Student: A lysine near the target's C-terminus sits at the edge of this site, flanked by aspartates from the antibody's light chain. The target is a putative bacterial DNA-binding helix-turn-helix protein: MTRDRTPDNLKAVGARLRAARLALGLSQKDLYEPLDVKAATWNHWESGKRLPDPMVMARLKELHGITTDWIYAGDASALPFALARTLMKAAS

The starting antibody Fv is: VH: QVQLQESGPGLVKPSETLSLTCTVSGGPIRNYRWSWVRQPPGKGLEWIGYIFFSGSTNYNPSLKSRLTISVDMSKSQFSLTLSSATAADTAVYYCARPLDEYLNGILGYWGQGTLVTVSS VL: DIVMTQSPLSLPVTPGEPASISCRSSQSLVNELGLLQLAWYLQKPGQSPQLLIYLADDRASGVPDRFSGSGSGTDFTLKISRVEAEDVGVYYCMQSLETPYTFGQGTRLEIK

Co-folded model of the target and the binder:
């Protein structure tokens, strides 16, 4: 668990959270308001300053289909097809 | 298959409020930015604004001072009001849904449109 | 506001021949993921607009492969490889990078 909080790991997690949001075409506010998260907290998650709260990420999965496997591990295999396709198009 | 249908008065007197409702069938309201777009007769398209299911709105600055968009999740409807109507507001009004939840800026589904005439 | 400029505004075409429509944006339409926030719509006579192309070059479901989109940054092109009678109407580009979303003026395609 402490190894997973290195600056490089936190930045990668934050970057994947940001990428999923941008693929939805949503603002940070569009995500943090329904999830009852403060703006500063969400920004810290996307910028890699803090690890996202796993319980909030579970709710994000329920709301938008963004899997915790994607957020924490970069595994796109269980993402909804349209979201995975958009993320792959962005990476090419 | 999702379908969108605009409804409301086709004739509005100057200075009165233009009011329209878009009824959504065949699909959920949640997770989309629902848009209104208008087209004056013989002219181009103008994006009016959108509402996200959370109630969060974004309005074209040209209309913002007169514009309200709202959503009723229980009726699968979203609505447009434009106060202080003038002849310049005469247009066909469309409601539109994004292509999918993941391409919210891409207007994939459109209603048939309804003409609103602002005239005395 | 991002200004979208189309050319030509009127495009008479002989059936079976190619057509090309240009759209230019006043600023880059690349978002933070590197995706081009540009779509093309066709409004056939008496109908609502319909989506043809999104993300600059992806065809919407059911759109014939004679339609193709291309572009980069600020310059975008819609091509029809062989114009058919059913392609008549007004073509609009639209940017969705930032609100207010804005359309080009439209290009009226006609059979001559």
């Amino acid at each position: 668990m402490t190894r997973d909080r290195t600056p490089d790991n936190l930045k990668a997690v934050g970057a994947r959270l940001r990428a999923a949001r941008l693929a939805l075409g949503l603002s940070q506010k569009d995500l943090y308001e329904p999830l009852d998260v403060k703006a500063a907290t969400w920004n810290h998650w996307e910028s890699g300053k803090r690890l996202p709260d796993p319980m909030v990420m579970a709710r994000l999965k329920e709301l938008h289909g963004i899997t915790t496997d994607w957020i924490y591990a970069g595994d796109a295999s269980a993402l909804p097809f349209a979201l995975a396709r958009t993320l792959m198009k962005a990476a090419s | 298959q999702v379908q969108l249908q605009e409804s409301g008065p086709g004739l509005v007197k100057p200075s009165e409020t233009l009011s329209l409702t878009c009824t959504v069938s065949g699909g959920p309201i949640r997770n989309y930015r629902w848009s209104w777009v208008r087209q004056p007769p013989g002219k181009g398209l103008e994006w009016i604004g959108y509402i996200f299911f959370s109630g969060s709105t974004n309005y074209n600055p040209s209309l913002k001072s007169r514009l309200t968009i709202s959503v009723d999740m229980s009726k699968s409807q979203f609505s447009l009001t434009l106060s202080s109507a003038t002849a310049a507001d005469t247009a066909v009004y469309y409601c539109a849904r994004p292509l999918d939840e993941y391409l919210n800026g891409i207007l994939g589904y459109w209603g048939q449109g309804t003409l609103v005439t602002v005239s005395s | 506001d991002i200004v979208m400029t189309q050319s030509p505004l009127s495009l008479p075409v002989t059936p079976g021949e190619p057509a090309s429509i240009s759209c230019r944006s006043s600023q880059s339409l690349v978002n933070e993921l590197g995706l081009l926030q540009l779509a093309w719509y066709l409004q056939k006579p008496g109908q609502s607009p319909q989506l043809l192309i999104y993300l600059a070059d992806d065809r919407a479901s059911g759109v014939p492969d004679r339609f193709s989109g291309s572009g980069s940054g600020t310059d975008f092109t819609l091509k029809i490889s062989r114009v058919e009678a059913e392609d008549v109407g007004v073509y609009y580009c639209m940017q969705s990078l930032e609100t207010p979303y804005t359309f080009g003026q439209g290009t009226r395609l006609e059979i001559k």

How should I read the comparisons?

Tutor: Every structure and outcome here is computed, so whatever we say about binding is a prediction rather than a measurement. Each trial is compared with the parent, the best design so far. Numbering runs sequentially along each chain, and residues not marked heavy or light belong to the target.

Student: Light Asp58, in CDR-L2, lies against that lysine, Lys89, and forms a salt bridge with it. What does light D58G do?

Tutor: It is predicted to be deleterious. The complex has no reliable placement, so new contacts can't be read, but glycine plausibly suffers from offering no charge to pair with the lysine.

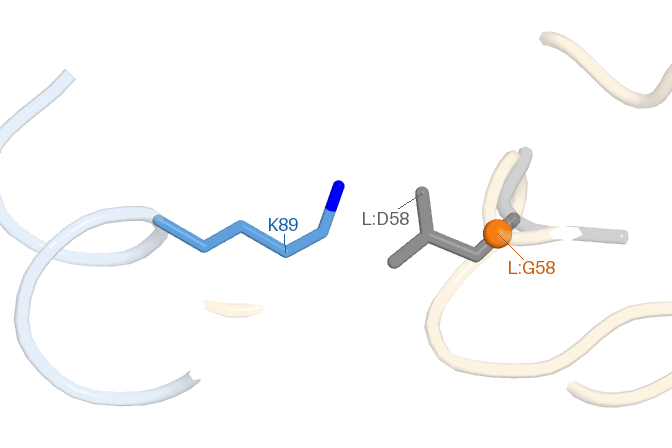
Light D58G near Lys89, with the old side chain gray, the new one orange and target residues blue. Each close-up shows one of several predicted models, with close polar atoms joined by dashes; some don't hold up in repeat predictions, and the text doesn't count them.

Student: Heavy Phe53, in CDR-H2, rests on Leu63. How about heavy F53L?

Tutor: That ranks worse, and its binding geometry is uncertain. Leucine is still hydrophobic, but may cover Leu63 less well than a flat ring.

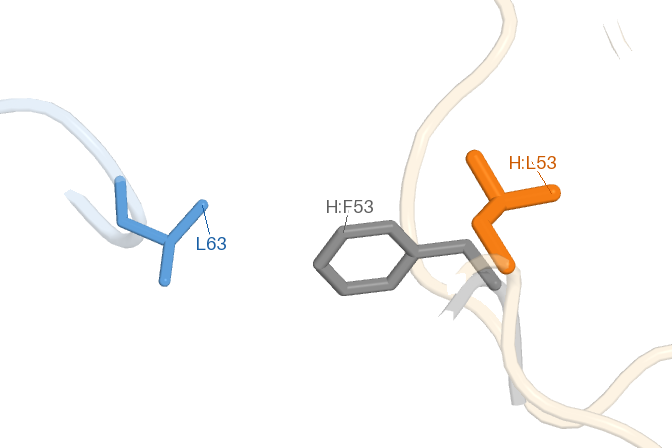
Heavy F53L beside Leu63, with the variant laid onto the parent's pose.

Student: And heavy F53V, against the same Leu63?

Tutor: It also scores below the parent, without a dependable pose. Valine is shorter still, and the pair of results suggests a need for reach or aromatic shape.

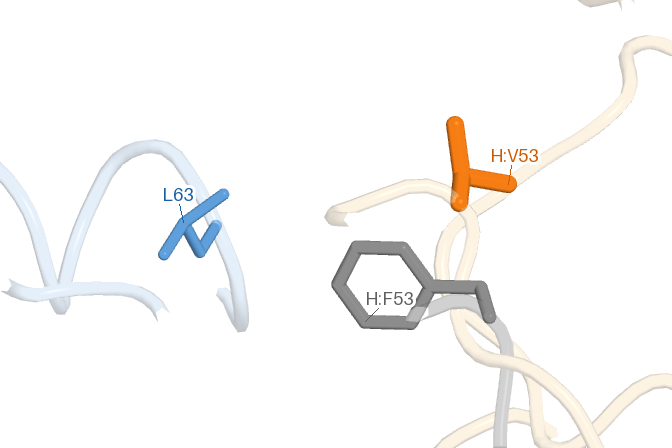
Heavy F53V beside Leu63.

Student: Heavy Tyr102, in CDR-H3, nestles among Leu24, Pro80, Ala82 and Leu83 and hydrogen-bonds to the backbone of His64. What happens with heavy Y102L?

Tutor: The variant is a far poorer predicted binder, and its placement is unresolved. Leucine probably can't fill this hydrophobic pocket as the ring does, and it has no hydroxyl.

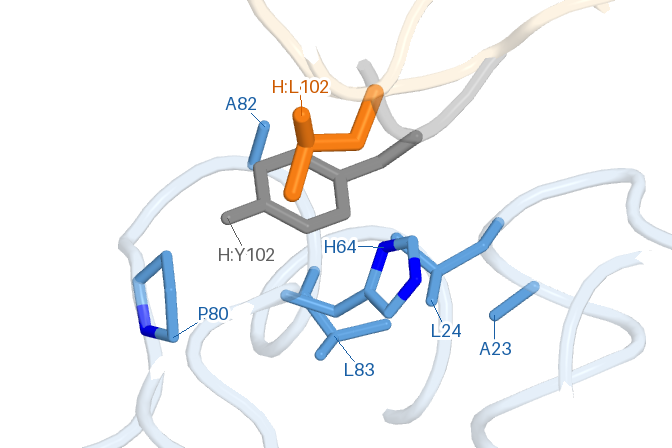
Heavy Y102L among Leu24, His64, Pro80, Ala82 and Leu83.

Student: Light Leu33, in CDR-L1, touches Ala19, Leu22, Ala23 and Ala90. What about light L33W?

Tutor: It is computed to be strongly unfavorable. No trustworthy pose emerges, though I would infer that this alanine-lined hollow between helices is too shallow for an indole.

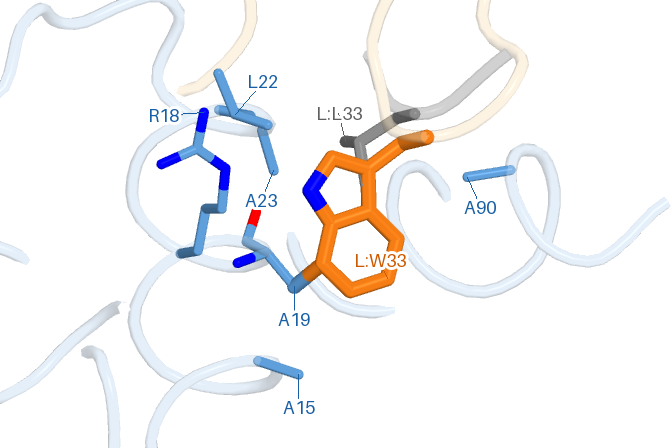
Light L33W with Ala19, Leu22, Ala23 and Ala90.

Student: Heavy Ser56, in CDR-H2, only grazes Asp30. Does heavy S56G matter?

Tutor: It ranks worse, with an uncertain pose. So faint a contact doesn't explain that; glycine may loosen the loop.

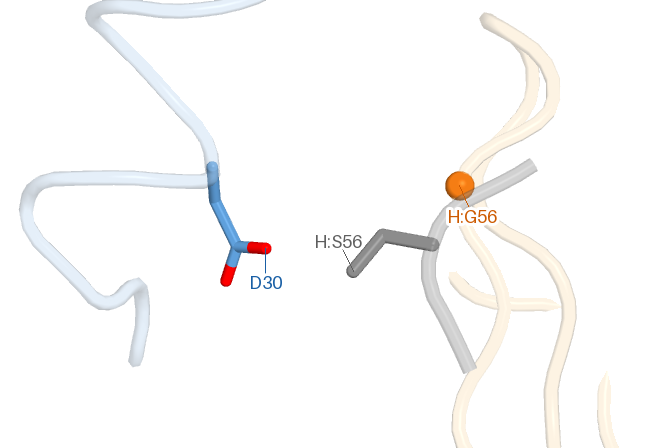
Heavy S56G near Asp30.

Student: Take heavy R33K + heavy S56N + light E32I. Heavy Arg33, in CDR-H1, makes a salt bridge with Asp30, lies on Leu26 and hydrogen-bonds to the Gly25 backbone. Heavy Ser56 brushes Asp30, and light Glu32 pairs with Arg18.

Tutor: Together they score far below the parent, and the arrangement can't be trusted. Isoleucine can't form the bridge to Arg18, and lysine has fewer hydrogen-bonding options than arginine, but no single edit can be blamed.

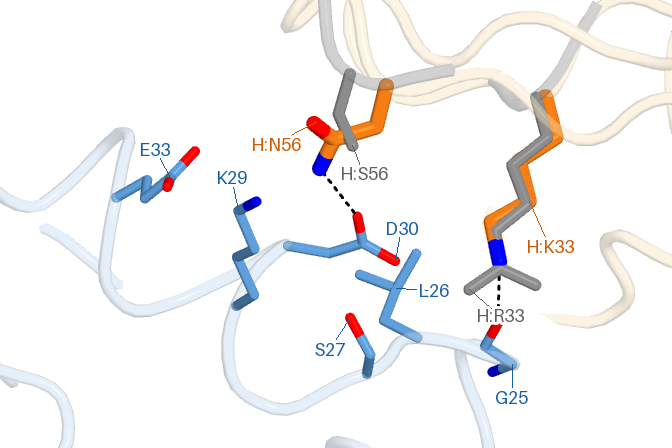
Heavy R33K + heavy S56N near Gly25, Leu26, Lys29, Asp30 and Glu33.

Student: Back at light Leu33, among the alanines and Leu22, how does light L33Y fare?

Tutor: It is predicted to be strongly deleterious, again with no settled pose. Alongside tryptophan, it suggests that large rings crowd this hollow.

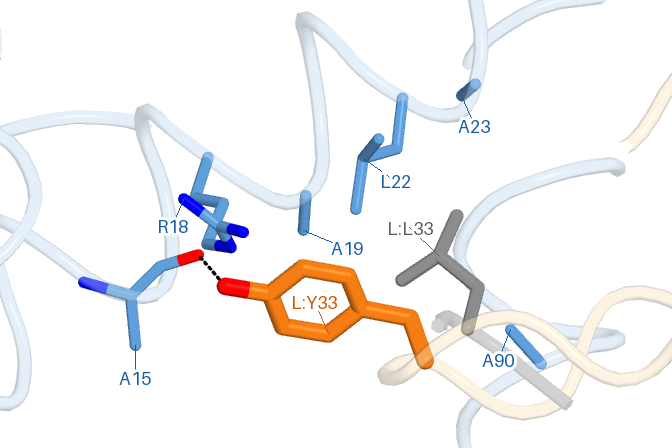
Light L33Y with Ala19, Leu22, Ala23 and Ala90.

Student: And light D58P, replacing the aspartate paired with Lys89?

Tutor: That ranks far worse, leaving the geometry in doubt. Like glycine, proline removes the charge, and its rigid backbone may also distort the loop.

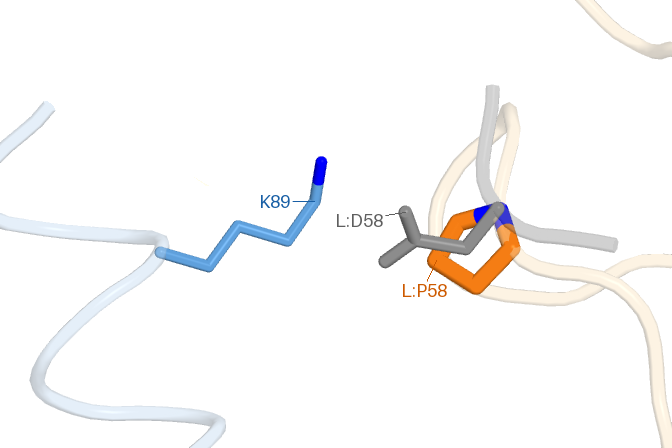
Light D58P near Lys89.

Student: What does heavy R33P do, given the arginine's contacts with Gly25, Leu26 and Asp30?

Tutor: It is computed to be unfavorable, so the starting design remains the parent. The proline makes no consistent contact. Heavy Tyr50 gains a hydrogen bond to Asp30 and heavy Ser56 one to Glu33, while heavy Asn31 loses Leu63 and His64. The new bonds apparently don't make up for those losses and the vacated space over Leu26.

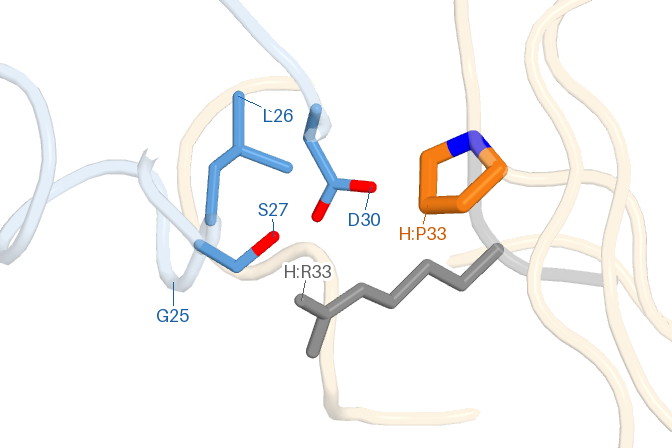
Heavy R33P near Gly25, Leu26 and Asp30.

Student: Heavy Phe52, in CDR-H2, sits against Leu26 and Asp30. What about heavy F52Y?

Tutor: It is predicted to be beneficial and becomes the parent. The ring keeps its contacts, and the tyrosine adds a hydrogen bond to His64. The likely gain is a polar partner reached without giving up any packing.

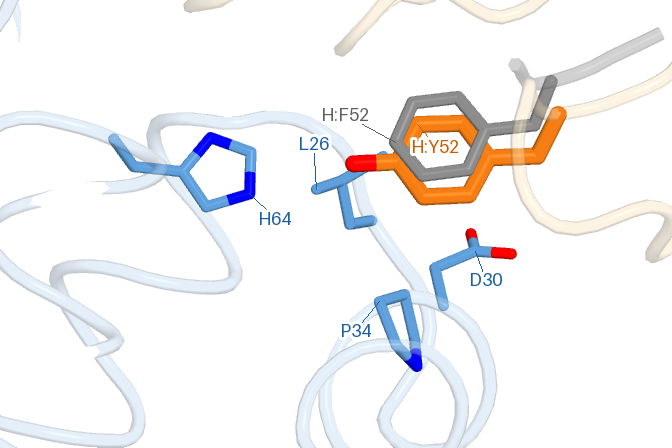
Heavy F52Y with Leu26, Asp30, Pro34 and His64.

Student: Consider heavy F53Y + heavy G105N + light L36N. Heavy Phe53 rests on Leu63, while heavy Gly105, in CDR-H3, and light Leu36, in CDR-L1, have no lasting contact with the target.

Tutor: The combination scores above the parent, and all three edits carry forward. Heavy Tyr53 lightly touches Pro34 and Leu63, heavy Asn105 skims Gly25, and light Asn36 stays off the target. Light Asp58 gains a salt bridge to Arg85, while heavy Tyr52 loses its bond to His64. The added bridge may help, but the credit can't be divided among the edits.

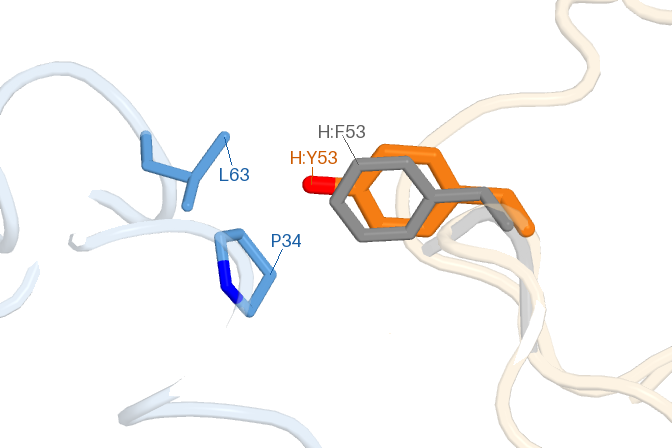
Heavy F53Y beside Pro34 and Leu63.

Student: Light Asp57, in CDR-L2, also forms a salt bridge with Lys89. How does light D57G compare?

Tutor: It is a poorer predicted binder. Glycine has no stable contact, and light Asp58 stops nestling against Lys89. The neighboring aspartates seem to hold the lysine cooperatively.

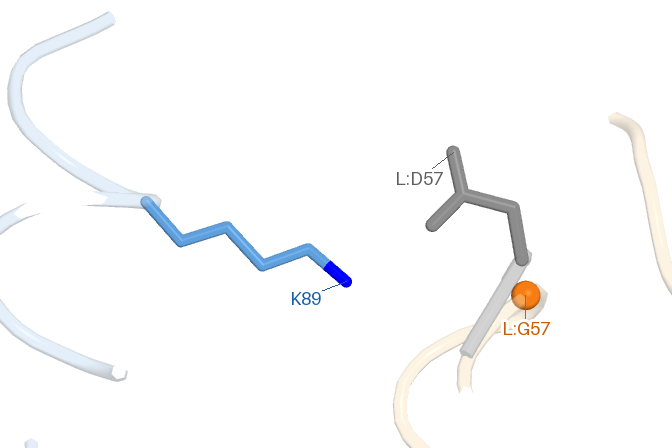
Light D57G near Lys89.

Student: And heavy R33F, where the arginine engages the Gly25 backbone, Leu26 and the charge of Asp30?

Tutor: It ranks far better and is the new parent. Phenylalanine lies against Leu26 and Asp30, giving up the arginine's polar bonds. Heavy Tyr50 now touches and hydrogen-bonds to Asp30, heavy Tyr52 shifts from Leu26 to Pro34, and heavy Asn31 loses Leu63 and His64.

Proline also let heavy Tyr50 bond to Asp30, so that alone is an unlikely explanation. More probably, the ring covers Leu26 well while the tyrosine satisfies the carboxylate.

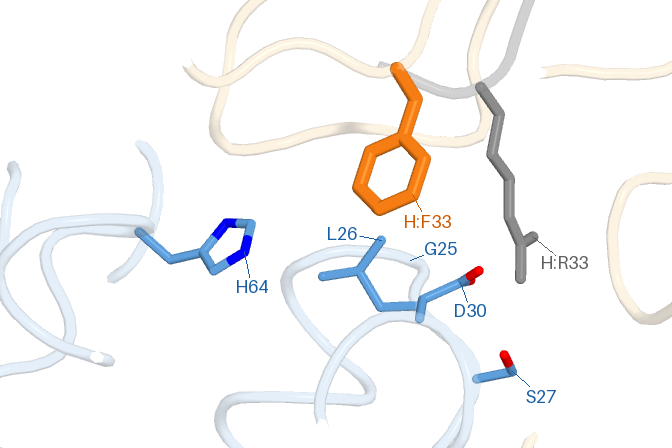
Heavy R33F with Gly25, Leu26, Asp30 and His64.

Student: What about heavy F33Y + heavy Y52D + heavy Y102F? In this parent, heavy Phe33 covers Leu26 and Asp30. Heavy Tyr52 touches Pro34 and His64 and again hydrogen-bonds to the histidine. Heavy Tyr102 contacts Leu24, Pro80 and Ala82.

Tutor: The set is computed to be unfavorable, and the parent stands. Heavy Tyr33 keeps the ring's contacts, reaches His64 and bonds to the Asp30 backbone. Heavy Phe102 retains the pocket contacts, but heavy Asp52 only brushes Asp30 and Pro34. Light Glu32 settles against Arg18, and light Asp58 loses its bridge to Arg85. I suspect the swap of a ring for an acid near Asp30, though nothing isolates it.

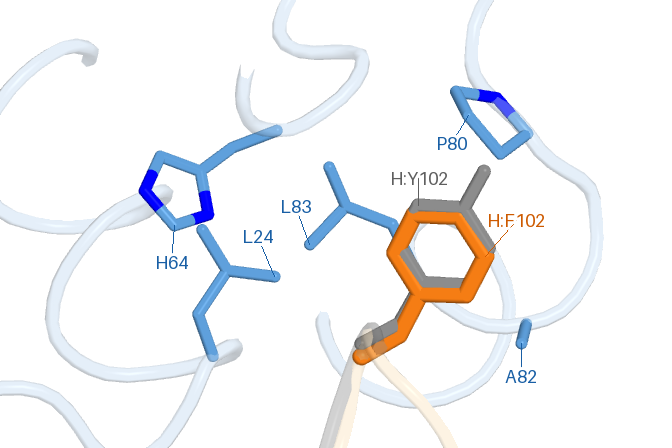
Heavy Y102F among Leu24, His64, Pro80, Ala82 and Leu83.

Student: Which design is best overall?

Tutor: The one carrying heavy R33F + heavy F52Y + heavy F53Y + heavy G105N + light L36N. It is a far better predicted binder than the start, with a confidently modelled interface: VH: QVQLQESGPGLVKPSETLSLTCTVSGGPIRNYFWSWVRQPPGKGLEWIGYIYYSGSTNYNPSLKSRLTISVDMSKSQFSLTLSSATAADTAVYYCARPLDEYLNNILGYWGQGTLVTVSS VL: DIVMTQSPLSLPVTPGEPASISCRSSQSLVNELGLNQLAWYLQKPGQSPQLLIYLADDRASGVPDRFSGSGSGTDFTLKISRVEAEDVGVYYCMQSLETPYTFGQGTRLEIK

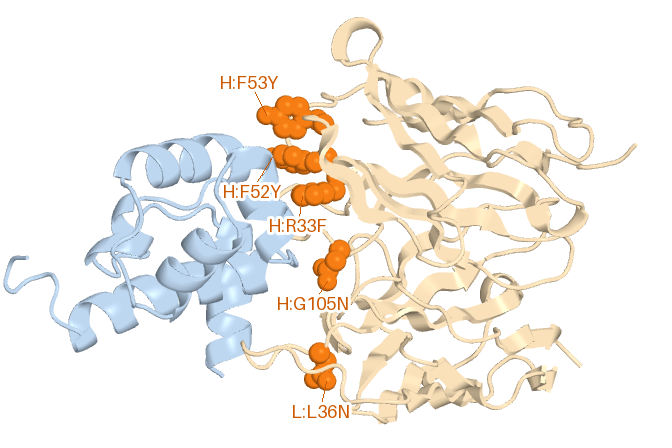
The whole final complex, with the target pale blue, the binder pale orange and side chains that differ from the start as orange spheres.

Student: So what does this target want from a binder?

Tutor: On the heavy chain, the predictions favor aromatic rings: phenylalanine at 33 over Leu26, tyrosine at 52 against Pro34 and His64, a ring at 53 on Leu63, and another at 102 among Leu24, Pro80 and Ala82. Polar groups border them, with heavy Tyr50 bonding to Asp30, heavy Ser56 to Glu33 and heavy Asn104 to the Leu24 backbone, although heavy 50 and 104 go untested.

On the light chain, they favor a modest aliphatic side chain, leucine, at 33 in the alanine-lined hollow, and acids at 57 and 58 facing Lys89, with the latter also reaching Arg85.

They argue against large rings at light 33, smaller aliphatic replacements at heavy 53 or 102, proline at heavy 33, glycine at heavy 56, and stripping either light aspartate. A salt bridge isn't always worth keeping, though: at heavy 33, the predictions prefer a well-placed ring.